User: The target is an EthD domain-containing protein from Roseobacteraceae.

Target sequence: MPVSLQVIYPASAGSRFDHEYYAGTHLPMVSSHLGSHLSSVLVTKGASSAPTYHAIATMVFEDQDALDAAMEAAQPVLEDIPNFTDVKAEILLGEVIVS

Starting nanobody, numbered sequentially: QVQLVESGGGLVQPGGSLRLSCAASGSESIILRSGWYRQAPGKQRELVAHIFLLGSANYADSVKGRFTISRDNAKNTVYLQMNSLKPEDTAVYYCNERALVYPPGNGGISPYVTSWGQGTQVTVSS

Co-folded model of the target and the binder:
């Protein structure tokens, strides 16, 4: 059963989110370190002038073993987060019901 | 931090059964994988079984068909039902959990954390 992990960055007053670093440096790191474990990835940036969320990344894995393997490889990606944001990310673990 | 409290160990005759429990408590986290490891005197710690949050389980070959891992998500408790116990199952059994901890730590602290219990002794002897 395919599973998903969403990383959600709320936009709060005074929060920092460096979109250029995120897209140009961090997301290539995600691809480099986790790509072999991913079925797909979709990353969206808030489109309005004052969006509720800076960005949402949705990663899909073939199964829970693939998710676990990706998390074991994710240390460099997780350690990079402070380089682009001070936001407390929200996490959603999900089951994929339509894709 | 996730804190793990194990129970259910003891002395049992060959062919007997035990049920180990591991209750998790602590800071806000999503426990993605729970497991049991064991260590016999003079041996390295080895995986016995693990179970993922959504129910997929894996077992060491030496325990397949005899041990069952299960999880009660409402109680944050993982169980190991051990049937048809043999003297070679004698070991200290450790609960292990891997969790995404909210939030990722300031300064790059990893949100994917591994935690261990203190261990519970299982002795299979006539």
């Amino acid at each position: 059963m395919p599973v998903s992990l969403q990383v959600i960055y709320p936009a709060s007053a005074g929060s920092r989110f460096d979109h250029e670093y995120y897209a140009g440096t961090h997301l290539p790191m995600v691809s480099s370190h986790l790509g072999s474990h991913l079925s797909s990835v979709l990353v969206t940036k808030g489109a309005s002038s004052a969006p509720t969320y800076h960005a949402i990344a949705t990663m899909v894995f073939e199964d829970q073993d693939a998710l676990d393997a990706a998390m074991e490889a994710a240390q460099p990606v997780l350690e990079d987060i402070p380089n682009f944001t001070d936001v407390k990310a929200e996490i959603l673990l999900g089951e994929v019901i339509v894709s | 931090q996730v804190q793990l409290v194990e129970s259910g160990g003891g002395l049992v005759q060959p062919g007997g059964s035990l049920r180990l429990s591991c209750a998790a408590s602590g800071s806000e986290s999503i426990i993605l994988r729970s497991g049991w490891y064991r260590q016999a005197p003079g041996k390295q710690r080895e995986l016995v079984a693990h179970i993922f949050l959504l129910g997929s389980a894996n077992y060491a070959d030496s325990v397949k068909g005899r041990f069952t891992i299960s999880r009660d998500n409402a109680k944050n408790t993982v169980y190991l039902q051990m049937n048809s116990l043999k003297p070679e199952d004698t070991a200290v059994y450790y609960c292990n959990e891997r969790a995404l901890v909210y939030p990722p730590g300031n300064g790059g602290i990893s949100p994917y954390v591994t935690s261990w219990g203190q261990g519970t002794q299982v002795t299979v002897s006539s």

Model: All structures and binding outcomes here are predictions from modeled complexes, not measurements.

User: In the binder's CDR2, Leu54 rests against target Gln64 and Glu95, with a backbone hydrogen bond to Gln64. What does Leu54→Met do?

Model: The calculation rates it about the same, so the starting sequence remains the working design. Methionine keeps those contacts and also reaches target Val3. The site seems to accept either flexible, nonpolar side chain.

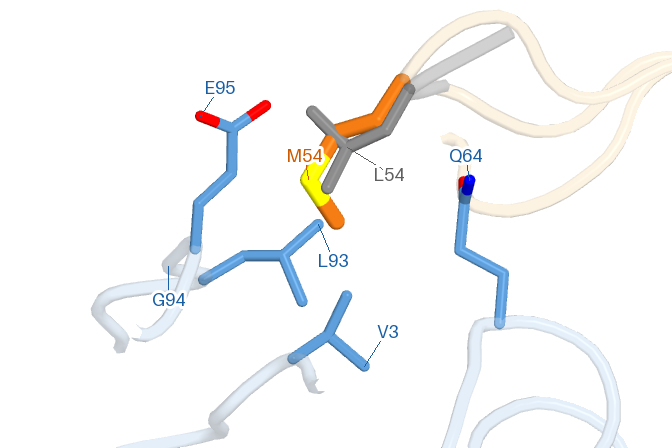
Leu54→Met near target Val3, Gln64, Leu93 and Glu95, with the old side chain gray, the new one orange and target residues blue. These views use one predicted model apiece and draw its polar contacts as dashes; some don't hold up in repeat predictions, and the text doesn't count them.

User: What about His50→Arg/Leu100→Ile/Ser110→Thr? His50 in CDR2 grazes target Asp65, while in CDR3, Leu100 brushes target Met71 and Ile91, and Ser110 brushes Leu78.

Model: This mutant is strongly disfavored and is dropped. It yields no reliable model of the complex, and the loss cannot be assigned to any one swap.

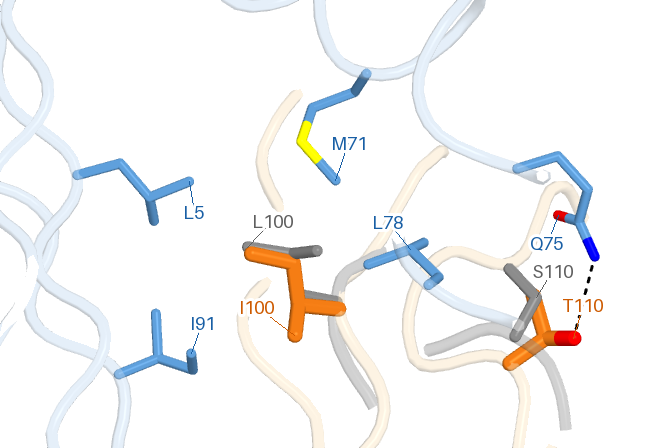
Leu100→Ile and Ser110→Thr beside target Met71, Leu78 and Ile91.

User: And Gly107→Asn/Gly108→Tyr/Ser110→Thr, all in CDR3? Gly107 skims target Pro82, Gly108 has no lasting contact, and Ser110 skims Leu78.

Model: The prediction hardly moves, and the working design stays. Asn107 meets target Lys88, while Tyr108 lies against Ile81, Pro82 and Asp86 and hydrogen-bonds to the Thr85 backbone. Thr110 remains peripheral. Elsewhere, binder Leu53 loses its backbone bond to target Gln64 and binder Tyr102 leaves target Ile91, so gains and losses may cancel.

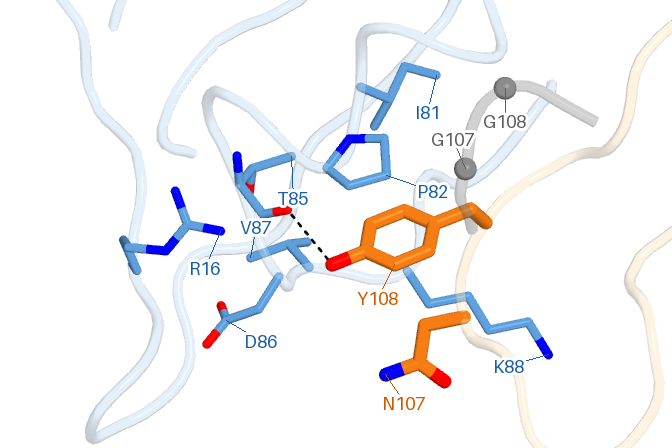
Gly107→Asn and Gly108→Tyr near target Ile81, Pro82, Thr85, Asp86 and Lys88, with the old binder laid onto the new pose.

User: What happens with Leu100→Ile alone, given the leucine's light contact with target Met71 and Ile91?

Model: The calculation disfavors it and finds no dependable pose, so Leu100 stays. Isoleucine is just as hydrophobic but branches closer to the backbone, which suggests that shape matters here. This swap may have contributed to the earlier mutant's loss too.

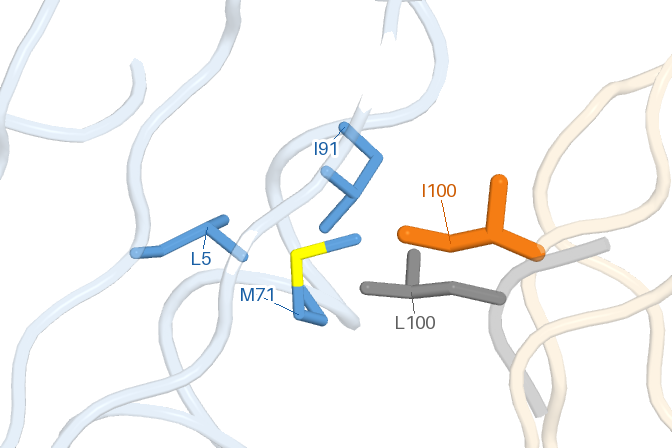
Leu100→Ile beside target Leu5, Met71 and Ile91.

User: How does Ile31→Val/Leu53→Arg/Tyr102→Phe fare? Ile31 in CDR1 has no persistent contact. Leu53 in CDR2 touches target Leu93 and makes a backbone bond to Gln64, and Tyr102 in CDR3 lies on target Glu90 and Ile91.

Model: It is favored by the calculation and becomes the working design, with all three swaps. Val31 still makes no steady contact, Arg53 keeps the leucine's contacts, and Phe102 sits against target Lys88 and Ile91. Binder Leu32 and Leu100 also settle onto target Leu67 and Met71, respectively. Closer nonpolar packing could explain the gain, though no single swap can be credited.

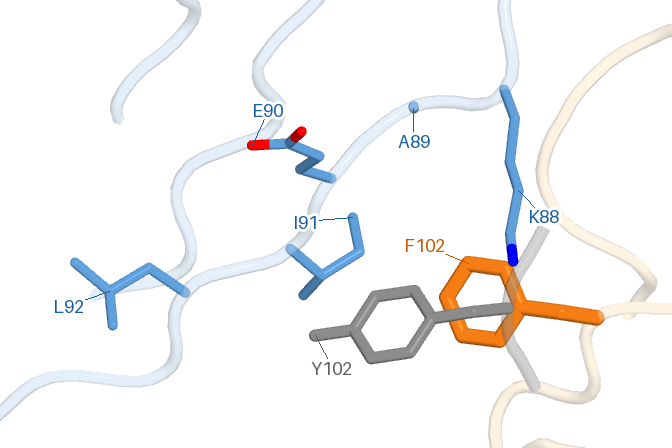
Tyr102→Phe beside target Lys88, Glu90 and Ile91.

User: Next is Phe52→Thr/Leu100→Ile/Phe102→Trp. Phe52 in CDR2 covers Gln64, Asp65 and Asp68 on a target helix, Leu100 touches target Met71, and Phe102 touches Lys88 and Ile91.

Model: The calculation strongly disfavors the combination, which has no credible pose and is set aside. It contains the already unfavorable Ile100, and shrinking one aromatic side chain while enlarging another may add to the mismatch.

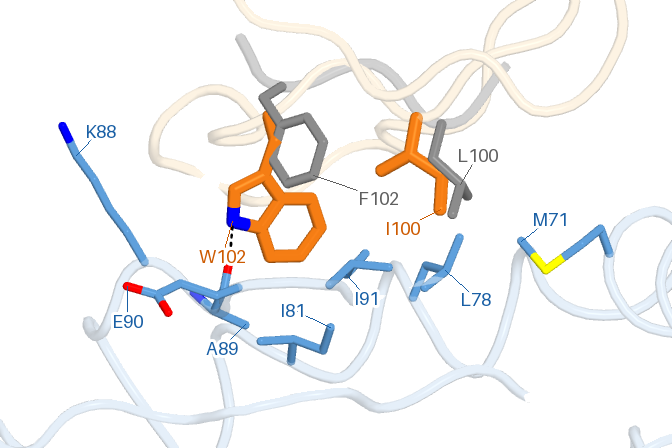
Leu100→Ile and Phe102→Trp near target Met71, Leu78, Lys88 and Ile91.

User: What of Glu28→Pro/Leu54→Phe/Phe102→Arg? Glu28 in CDR1 forms a salt bridge with target Lys88. Leu54 now contacts target Met1, Val3, Gln64 and Leu93, and Phe102 rests on Lys88 and Ile91.

Model: This mutant is heavily disfavored, with no trustworthy complex, so nothing carries forward. Removing a negative partner for target Lys88 while placing a positive charge nearby is a plausible cause, but the bulkier Phe54 could also matter.

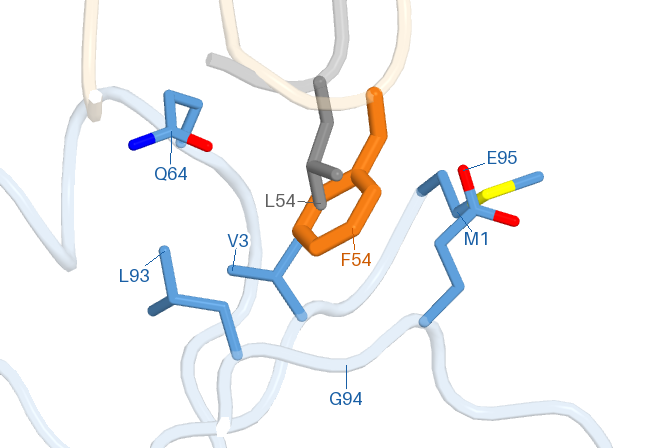
Leu54→Phe among target Met1, Val3, Gln64, Leu93 and Glu95.

User: And Glu28→Ile/Phe52→Arg/Tyr112→Phe? Glu28 pairs with target Lys88, and Phe52 covers Gln64, Asp65 and Asp68. Tyr112 in CDR3 hydrogen-bonds to target Asp68 and leans on Met71 and Glu72.

Model: The calculation comes out strongly against it and gives no convincing pose. The swaps remove a charge, a ring and a hydroxyl that all contact the target, so any could be responsible. The working design is unchanged.

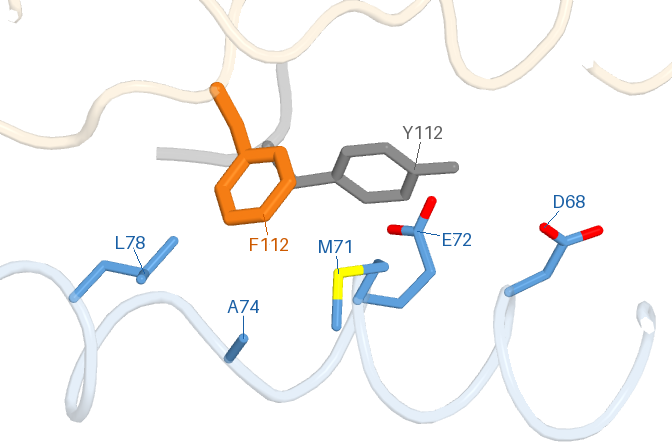
Tyr112→Phe near target Asp68, Met71 and Glu72.

User: Leu32 in CDR1 sits against target Leu67. What does Leu32→Tyr do?

Model: It is strongly disfavored, and Leu32 is kept. Tyrosine lies against target Asp68 and hydrogen-bonds to it, but binder Glu28 loses its salt bridge, and binder Arg53 and Leu54 come off target Leu93. The larger, more polar side chain probably fits this nonpolar spot poorly and shifts the binder.

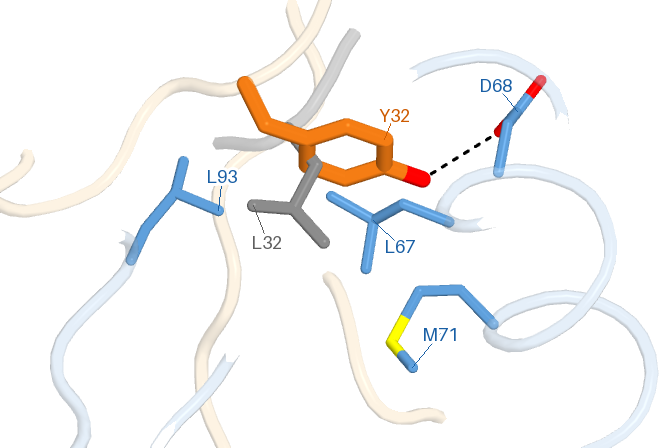
Leu32→Tyr near target Leu67, Asp68, Met71 and Leu93.

User: Ser110 only grazes target Leu78. How about Ser110→Leu?

Model: The calculation favors this swap, and it joins the working design. Leu110 reaches both Ile81 on a target helix and Ile91 on a strand. Binder Leu100 also gains target Ile91, and binder Leu32 shifts from target Leu67 to Met71. Leucine likely covers a hydrophobic patch that serine and threonine are too short to reach. The gain comes even though binder Tyr112 loses its hydrogen bond to target Asp68.

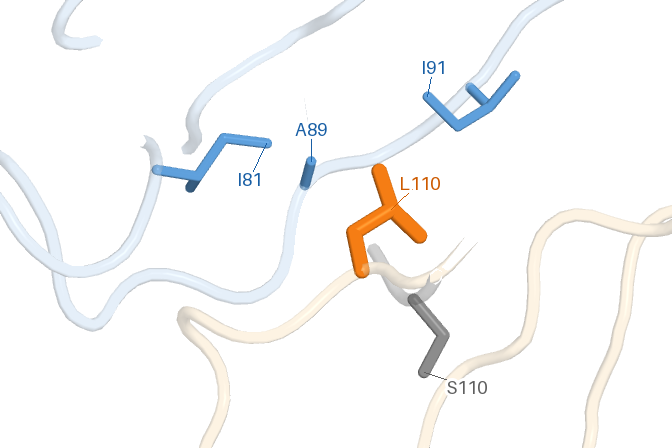
Ser110→Leu beside target Ile81, Ala89 and Ile91.

User: Leu100 now nestles among target Met71, Leu78 and Ile91. What about Leu100→Asn?

Model: That is sharply disfavored, leaving no reliable pose, and the leucine stays. Asparagine is similar in size, but its amide would probably give up water without finding hydrogen-bond partners among these nonpolar side chains.

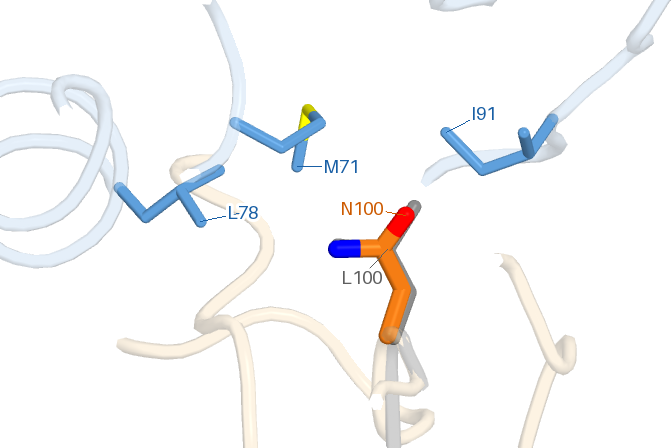
Leu100→Asn near target Met71, Leu78 and Ile91, with the variant laid onto the earlier design's pose.

User: What comes of Leu100→Glu/Gly108→Trp/Tyr112→Arg? Leu100 occupies that same patch, Gly108 now makes a backbone-to-backbone hydrogen bond with target Asp86, and Tyr112 rests on target Met71.

Model: Strongly disfavored by the calculation, this mutant has no dependable pose and is discarded. A charge at position 100 would be expected to suit the patch poorly, although the added bulk at 108 and charge at 112 may share the blame.

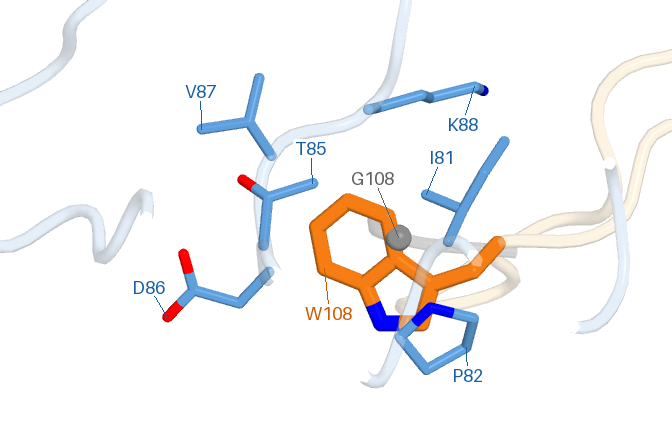
Gly108→Trp near target Ile81, Pro82, Thr85 and Asp86.

User: How does Phe52→Arg do alone, where the ring lies over target Gln64, Asp65 and Asp68?

Model: It is disfavored, so Phe52 remains. Arginine forms salt bridges with both aspartates, but binder Arg98 loses its own to target Asp68, and binder Leu54 loses its backbone bond to target Gln64. Binder Arg33 and Arg98 already serve Asp68 in the working design, so another arginine may just compete with them.

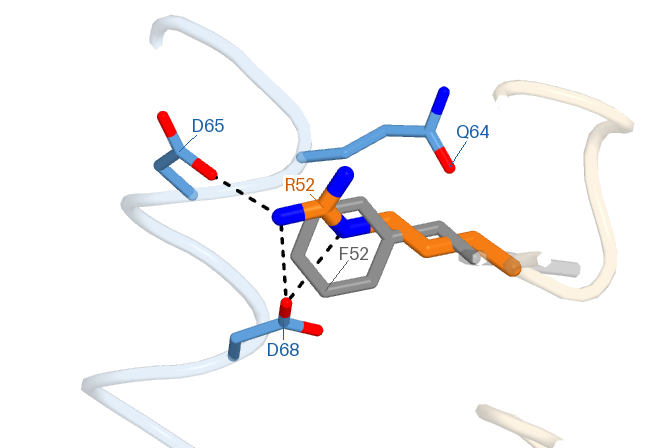
Phe52→Arg beside target Gln64, Asp65 and Asp68.

User: And Ile30→Val/Gly55→Lys/Ser56→Tyr? Ile30 in CDR1 touches target Ile91, while Gly55 and Ser56 in CDR2 just brush target Gln64.

Model: The calculation disfavors it by a wide margin, and the working design stands. Val30 touches target Ile91 and Leu93, Tyr56 lies on Gln64, and Lys55 finds no steady partner. Binder Phe52 loses target Asp65, and binder Leu54 loses both Leu93 and its backbone bond to Gln64. Larger side chains may distort CDR2, though the swaps cannot be separated.

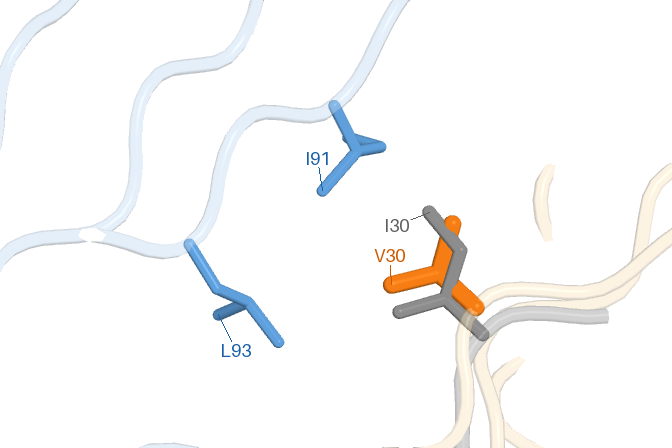
Ile30→Val beside target Ile91 and Leu93.

User: What about Gly108→Tyr alone, where the glycine bonds to the backbone of target Asp86?

Model: This swap is disfavored, and glycine is retained. Tyrosine rests on target Pro82 and Asp86, but the backbone bond disappears, binder Leu110 loses target Ile81, and binder Leu32 loses Met71. Tyr108 was tolerated in an earlier combination, when neither that bond nor Leu110 was present, so the cost likely comes from disturbing the loop's newer fit.

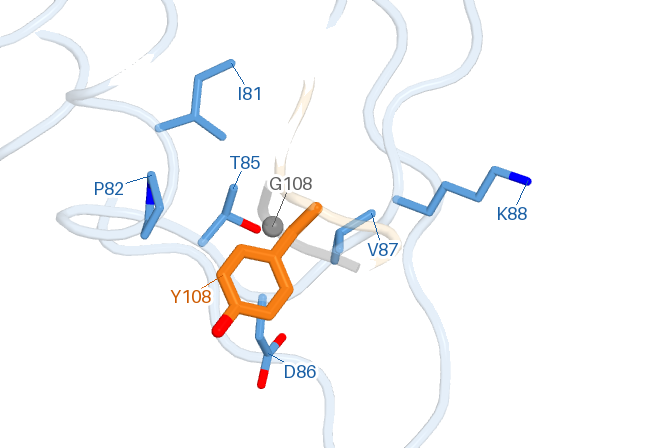
Gly108→Tyr near target Ile81, Pro82, Thr85 and Asp86.

User: Leu32 now leans on target Met71. What does Leu32→Glu give?

Model: The calculation strongly disfavors it and produces no credible complex, so it is dropped. A carboxylate would sit by nonpolar side chains and near the target's acidic Asp68. Together with the tyrosine result, this points to a need for a moderately sized hydrophobic residue.

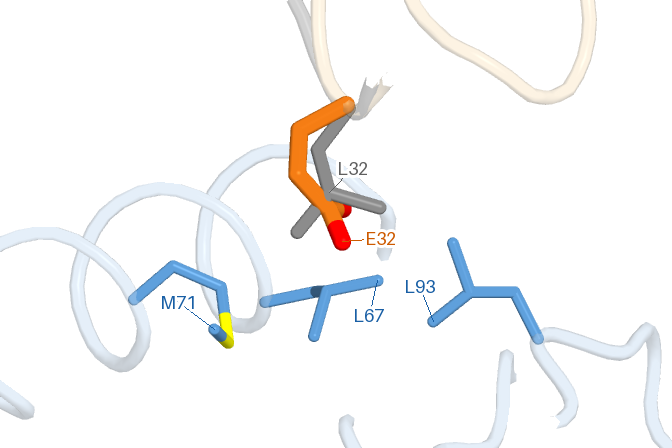
Leu32→Glu near target Leu67, Met71 and Leu93.

User: And Phe52→His/Ser56→Thr/Tyr112→Phe? Phe52 spans target Gln64, Asp65 and Asp68, Ser56 grazes Gln64, and Tyr112 touches Met71.

Model: This mutant is strongly disfavored and is not kept. Thr56 gains a hydrogen bond to target Gln64 and Phe112 still touches Met71, but His52 holds only Gln64, and binder Leu110 slips off target Ile81. Reduced coverage of the helix may contribute, though no swap is isolated.

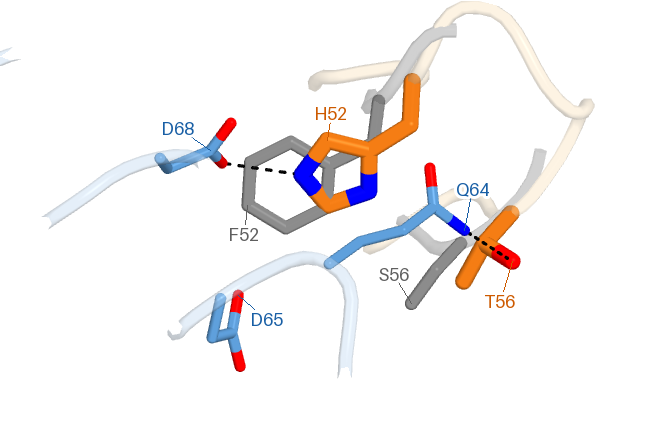
Phe52→His and Ser56→Thr beside target Gln64, Asp65 and Asp68.

User: Which design is best overall?

Model: The working design with Ile31→Val/Leu53→Arg/Tyr102→Phe/Ser110→Leu. The calculation strongly favors it over the start and models its interface with confidence.

Final sequence: QVQLVESGGGLVQPGGSLRLSCAASGSESIVLRSGWYRQAPGKQRELVAHIFRLGSANYADSVKGRFTISRDNAKNTVYLQMNSLKPEDTAVYYCNERALVFPPGNGGILPYVTSWGQGTQVTVSS

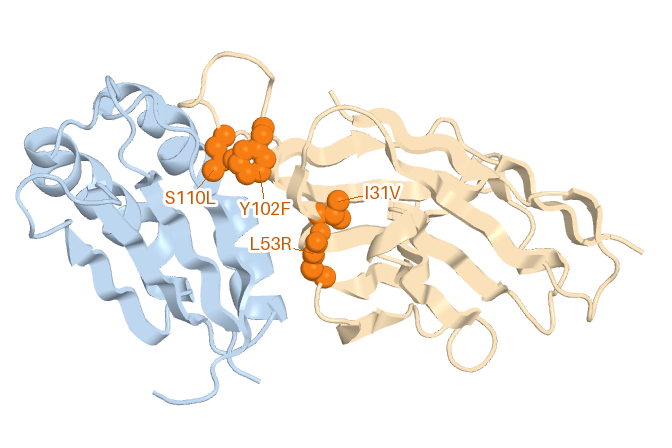
The whole final complex, with the target pale blue, the binder pale orange and side chains that differ from the start as orange spheres.

User: What does this target want from a binder?

Model: The predictions favor nonpolar side chains fitted to the patch around target Met71, Leu78, Ile81 and Ile91. Leucine is preferred at binder positions 32, 100 and 110, with Ile30 and Tyr112 alongside. In CDR2, they favor Phe52 across the target's Gln64–Asp68 helix and a flexible hydrophobic residue at 54 that keeps its backbone bond to Gln64. Once Leu110 is present, glycine suits position 108, where it bonds to target Asp86.

Around this core, binder Arg33 and Arg98 pair with target Asp68, Arg98 also pairs with Glu72, and binder Glu28 and Phe102 meet target Lys88. No single swap establishes their individual value.

The predictions argue against polar or charged side chains at 32 and 100, branching near the backbone at 100, and an extra arginine at 52. Added bulk at 55 and 56 is also suspect. Above all, they discourage gaining a hydrogen bond or salt bridge at the cost of the surrounding fit.